# Editing a minibinder against tyrosine recombinase XerC

The target is tyrosine recombinase XerC.

Target sequence: MDIEIREFITYLHNTKKTSANTEISYQRDLKKMAEFLKERGIRNYKDVKELELEGYISYMEREKFASSSISRSVASMRAFFQYLWKEGVIAEDPADNLKPPKVEKRAPEILTIEEVDKLLQQPKLDTPKGIRDSAMLELLYATGMRVSEMLHLQIFDVNLQFGYVVCNENGKERIIPIGIPCKKAMERYLQTARTVFVKDEKETALFTNCSGKAMSRQGFWKVLKGYADDAGIKRDIAPHTLRHSFAVHMLQNGADIRSVQEMLGHSDISTTQVYLGMNMNKMRDVYMKTHPRH

Starting binder: MSEEERRRRRAAEEIVRFFEEILRNMERLARHMRNPEHREEFRRIANRVRGYMESLLREPNPERGERILDLIERYLRELLGILYEEEEEQ

Every structure and outcome here is a computer prediction, with nothing measured in a laboratory.

## Step 1

The binder takes three edits: Leu29 to Gln in helix 1, and Ile72 to Met and Tyr84 to Arg in helix 3. Computed binding holds about level, so the start remains the working design. Gln29 keeps target Ser267 but loses Ile269, and position 72 makes no lasting target contact either way. Arg84, like the tyrosine, lies against target Ile269 and hydrogen-bonds to Gln273, which may explain why little changes.

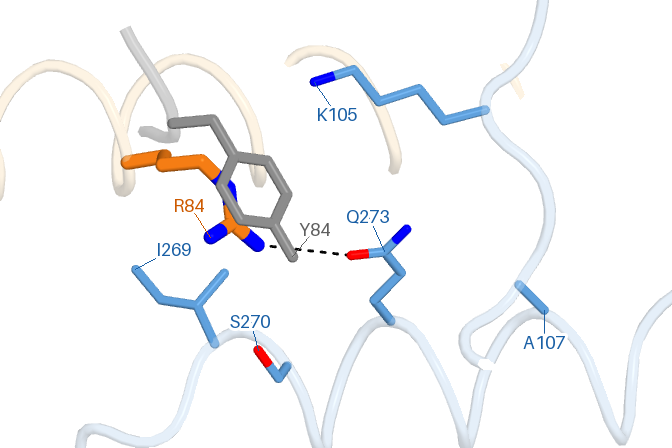
Tyr84 to Arg, with the old side chain gray, the new one orange, and target residues including Ile269 and Gln273 blue. The close-ups each come from a single predicted structure, whose polar contacts are dashed; the description keeps to bonds found in a majority of the models.

## Step 2

With Arg74 to Met and Glu78 to Ser in helix 3, computed binding goes up. Position 74 trades a salt bridge with target Glu54 for packing against Ile57, Ser58 and Glu61. Ser78 hydrogen-bonds to the backbone of target Lys102, where the glutamate had no stable contact. Flexible, nonpolar methionine and small, polar serine could each fit this surface better. Both join the working design.

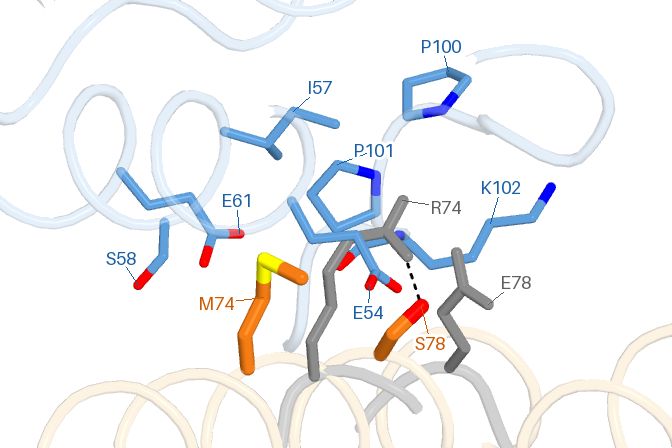
Arg74 to Met and Glu78 to Ser near target Glu54, Ile57, Glu61 and Lys102.

## Step 3

The edit is Ile82 to Asp in helix 3, and computed binding goes down sharply. Isoleucine rests against target Lys102, while aspartate hardly reaches it despite the opposite charge. Lysine's long hydrocarbon stem probably needs a nonpolar partner here. Ile82 stays.

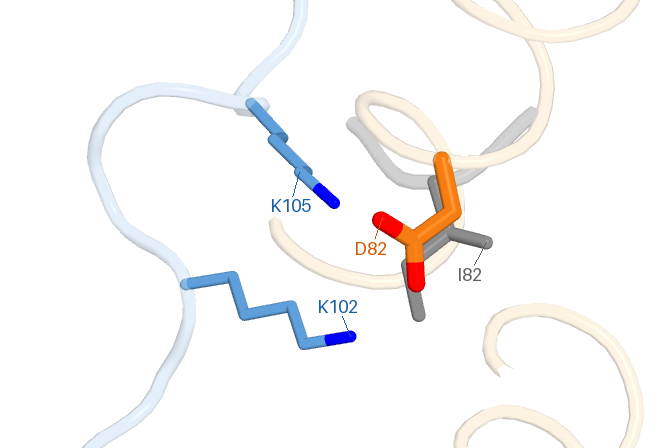
Ile82 to Asp beside target Lys102 and Lys105, with the old binder overlaid on the new pose.

## Step 4

Glu41 to Gly in helix 2 and Glu85 to Leu in helix 3 together send computed binding down. Glu41 only grazes target Lys99 and Lys102, but Glu85 forms a salt bridge with the latter. Neither replacement holds a contact. The lost charge pair may be responsible, as may glycine's tendency to loosen helices. Both edits are dropped.

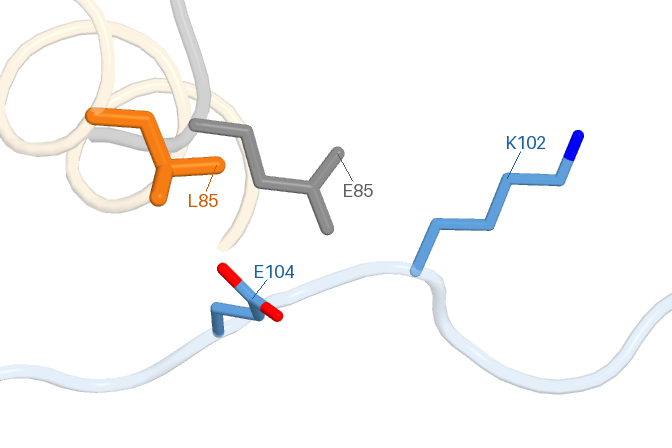
Glu85 to Leu near target Lys102 and Glu104.

## Step 5

After Met26 to Phe in helix 1, computed binding is essentially unchanged. Either side chain sits against target Thr272, suggesting that the ring fits but adds little. The working design keeps methionine.

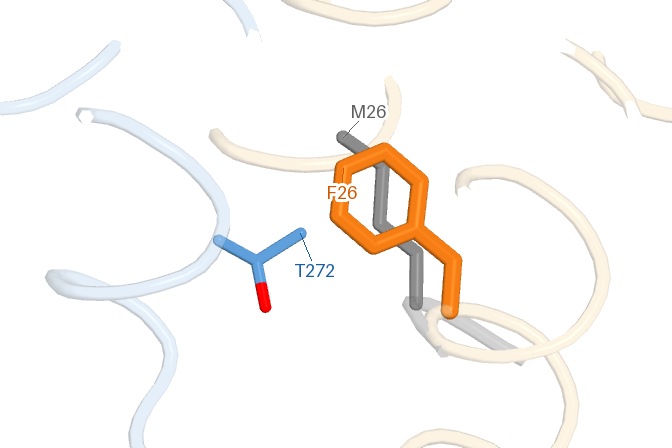
Met26 to Phe beside target Thr272.

## Step 6

This step combines Arg28 to Phe and Leu29 to Gln in helix 1 with Arg67 to Leu in helix 3. Computed binding goes up, and all three are carried forward.

Phe28 only brushes target Ser267, but it removes a positive charge near target Arg258. Gln29 keeps leucine's contacts with target Ser267 and Ile269 and adds a hydrogen bond to Thr272. Leu67 finds a nonpolar partner in target Leu51, where arginine had no settled contact. Any of these could help, although Gln29 also appears in step 1, with different companions and no gain.

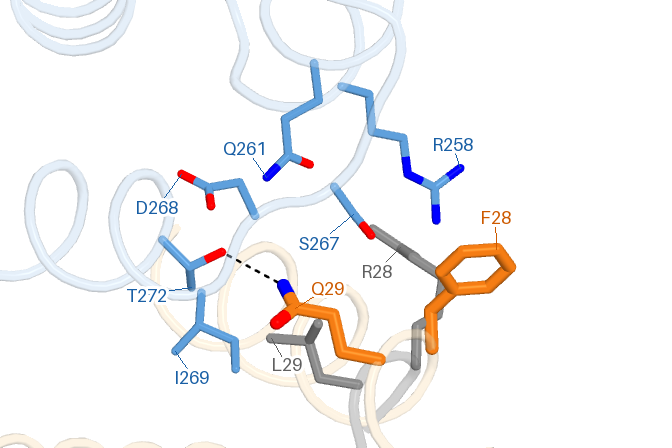
Leu29 to Gln and Arg28 to Phe near target Arg258, Ser267, Ile269 and Thr272.

## Step 7

Helix 1 takes Glu21 to Arg, and helix 3 takes Leu76 to Gln and Ser78 to Glu. Computed binding falls steeply, so none is kept. Position 21 loses its packing with target Ile257 and its hydrogen bond to Tyr275. Polar Gln76 largely lets go of target Leu276. Glu78 meets target Pro101, but gives up the bond to the Lys102 backbone and brings negative charge near target Glu61. Each is a plausible cost.

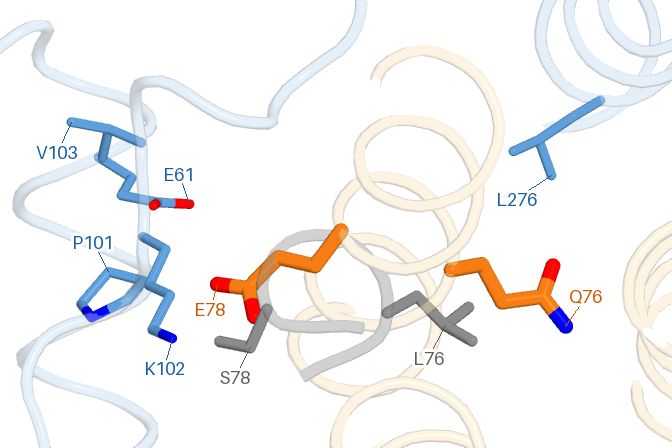
Ser78 to Glu and Leu76 to Gln near target Glu61, Pro101, Lys102 and Leu276.

## Step 8

Glu41 to Asp in helix 2 accompanies Leu67 to Phe and Glu87 to Leu in helix 3, and computed binding goes down. Asp41 turns a faint contact with target Lys99 into a salt bridge, and position 87 stays against target Ile269. Position 67 shifts from target Leu51 to Arg40, so the ring may suit the nonpolar patch less well, though it is not tested alone. The working design stands.

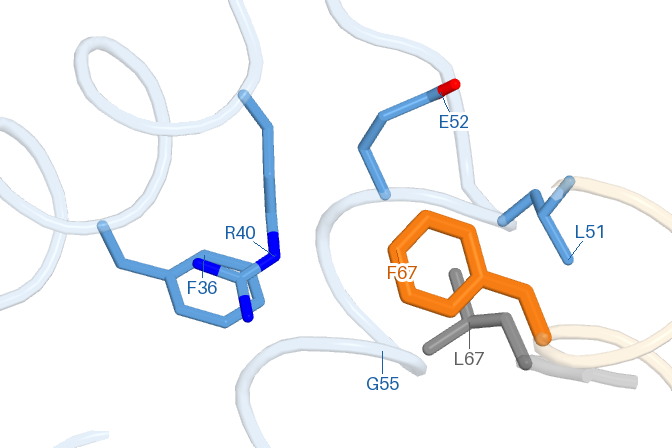
Leu67 to Phe among target Phe36, Arg40 and Leu51.

## Step 9

Pairing Ile15 to Tyr in helix 1 with Arg44 to Asp in helix 2 lowers computed binding. Tyr15 still meets target Met283 and Tyr287 and adds a hydrogen bond to the former's backbone, while Asp44 removes a like charge near target Lys99. These contacts do not explain the decline, though elsewhere binder Glu21 loses its hydrogen bond to target Tyr275. Neither edit is kept.

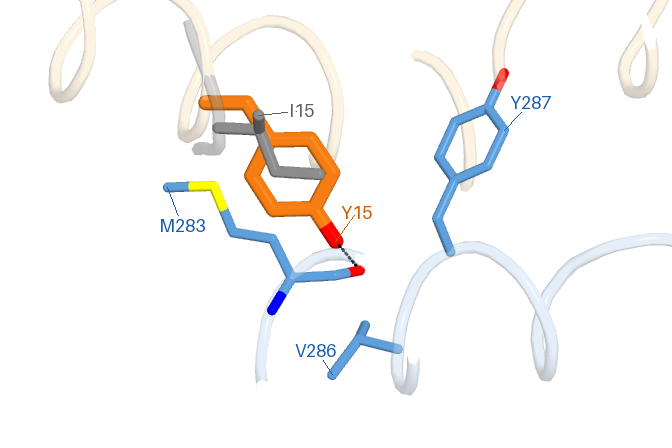
Ile15 to Tyr beside target Met283, Val286 and Tyr287.

## Step 10

Arg8 to Trp in helix 1 leaves computed binding about where it was. The large ring keeps target Tyr287 and spreads onto Thr290, His291 and Pro292, so wider contact need not bring a predicted gain. Binder Glu21 again loses its bond to target Tyr275, suggesting that this loss alone is tolerable. Arg8 remains.

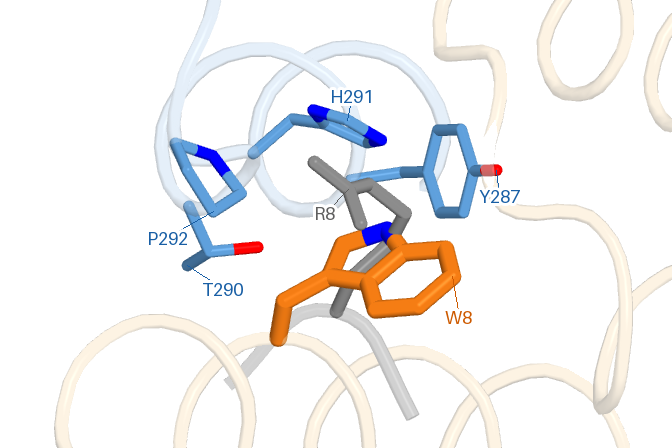
Arg8 to Trp with target Tyr287, Thr290, His291 and Pro292.

## Step 11

The edits are Ile22 to Phe in helix 1, and Glu73 to Trp and Arg77 to Leu in helix 3. Computed binding goes far down, and the set is discarded. Phe22 retains isoleucine's partners, target Thr272, Tyr275 and Leu276. Trp73 stays on target Met280 but forfeits the salt bridge to Arg284. Leu77 loosens from target Val103, and its backbone no longer hydrogen-bonds to that of Glu104. The helix 3 losses seem the likelier cause.

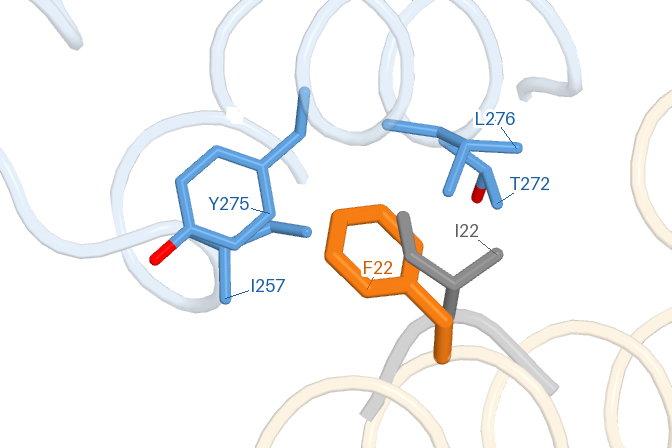
Ile22 to Phe among target Ile257, Thr272, Tyr275 and Leu276.

## Step 12

With Asn25 to Glu in helix 1, plus Gly65 to Ser and Glu87 to Val in helix 3, computed binding shows no real change. Glu25 touches target Gln261 but lacks asparagine's hydrogen bonds to it and to Thr272, and Val87 mostly slips off target Ile269. Ser65 adds hydrogen bonds to target Tyr287 and His291. Gains and losses may cancel, and the edits are not adopted.

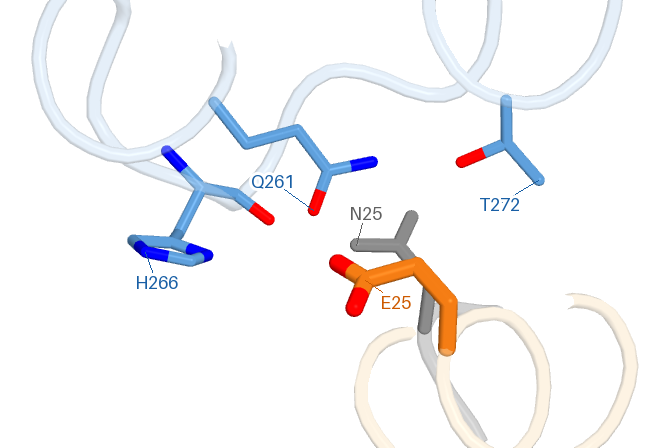
Asn25 to Glu near target Gln261, His266 and Thr272.

## Step 13

Helix 3 receives Arg77 to Glu, Gly81 to Arg and Tyr84 to Phe. Computed binding drops heavily. The charge reversal at 77 removes contact with target Val103 and Glu104, perhaps through repulsion from the latter. Arg81 newly reaches target Lys105 and Arg106, which share its charge. Phe84 stays against target Ile269 but has no hydroxyl to bond with Gln273. All three could contribute, and none is retained.

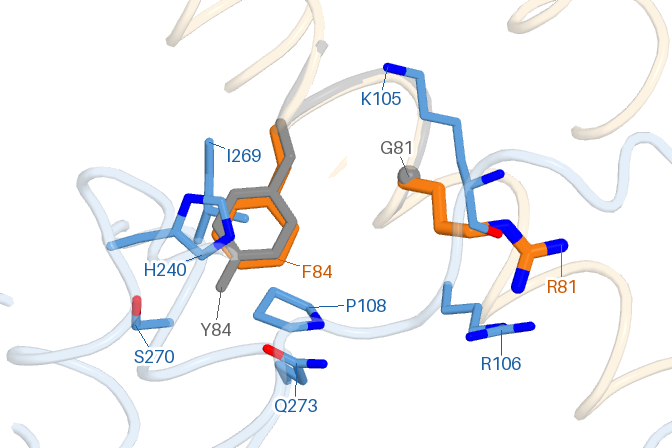
Tyr84 to Phe and Gly81 to Arg near target Lys105, Arg106, Ile269 and Gln273, with the old binder overlaid on the new pose.

## Step 14

A single edit in helix 3, Leu71 to Val, sends computed binding up and enters the working design. Both side chains lie against target Leu51 and Glu54, so the contacts do not explain the gain. The shorter valine may simply fit the space more comfortably.

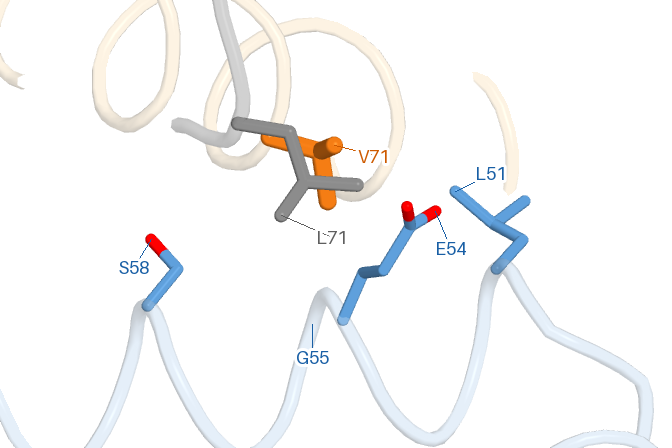
Leu71 to Val beside target Leu51, Glu54, Gly55 and Ser58.

## The resulting design

The best design carries Arg28 to Phe, Leu29 to Gln, Arg67 to Leu, Leu71 to Val, Arg74 to Met and Glu78 to Ser. Its computed binding is far above that of the start, and its interface is predicted with confidence.

Final binder: MSEEERRRRRAAEEIVRFFEEILRNMEFQARHMRNPEHREEFRRIANRVRGYMESLLREPNPERGELILDVIEMYLRSLLGILYEEEEEQ

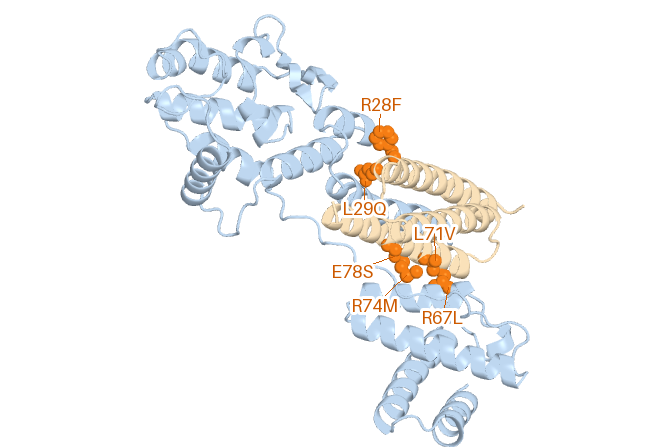
The whole final complex, with the target pale blue, the binder pale orange and side chains that differ from the start as orange spheres.

## What this target wants

The predictions favor a nonpolar face, formed by binder Ile15, Phe18, Phe19, Ile22, Leu76, Leu80 and Leu83, along the target's helical stretch from Ile269 to Tyr287. Facing target Leu51 through Glu61, they favor modest nonpolar side chains: binder Leu67, Val71 and Met74. At target Lys102, they favor small, polar Ser78, nonpolar Ile82 and acidic Glu85 on the binder. Of these, only Val71 and Ile82 are supported by single edits.

Grouped edits suggest keeping binder Glu73 paired with target Arg284, binder Arg77 beside target Glu104, and a hydrogen-bonding side chain at binder position 84 for target Gln273. They also suggest avoiding positive charge at binder position 28 and negative charge at 77 or 78. The clearest predicted penalty is for aspartate at binder position 82, while aromatic rings at 8 or 26 bring no computed benefit.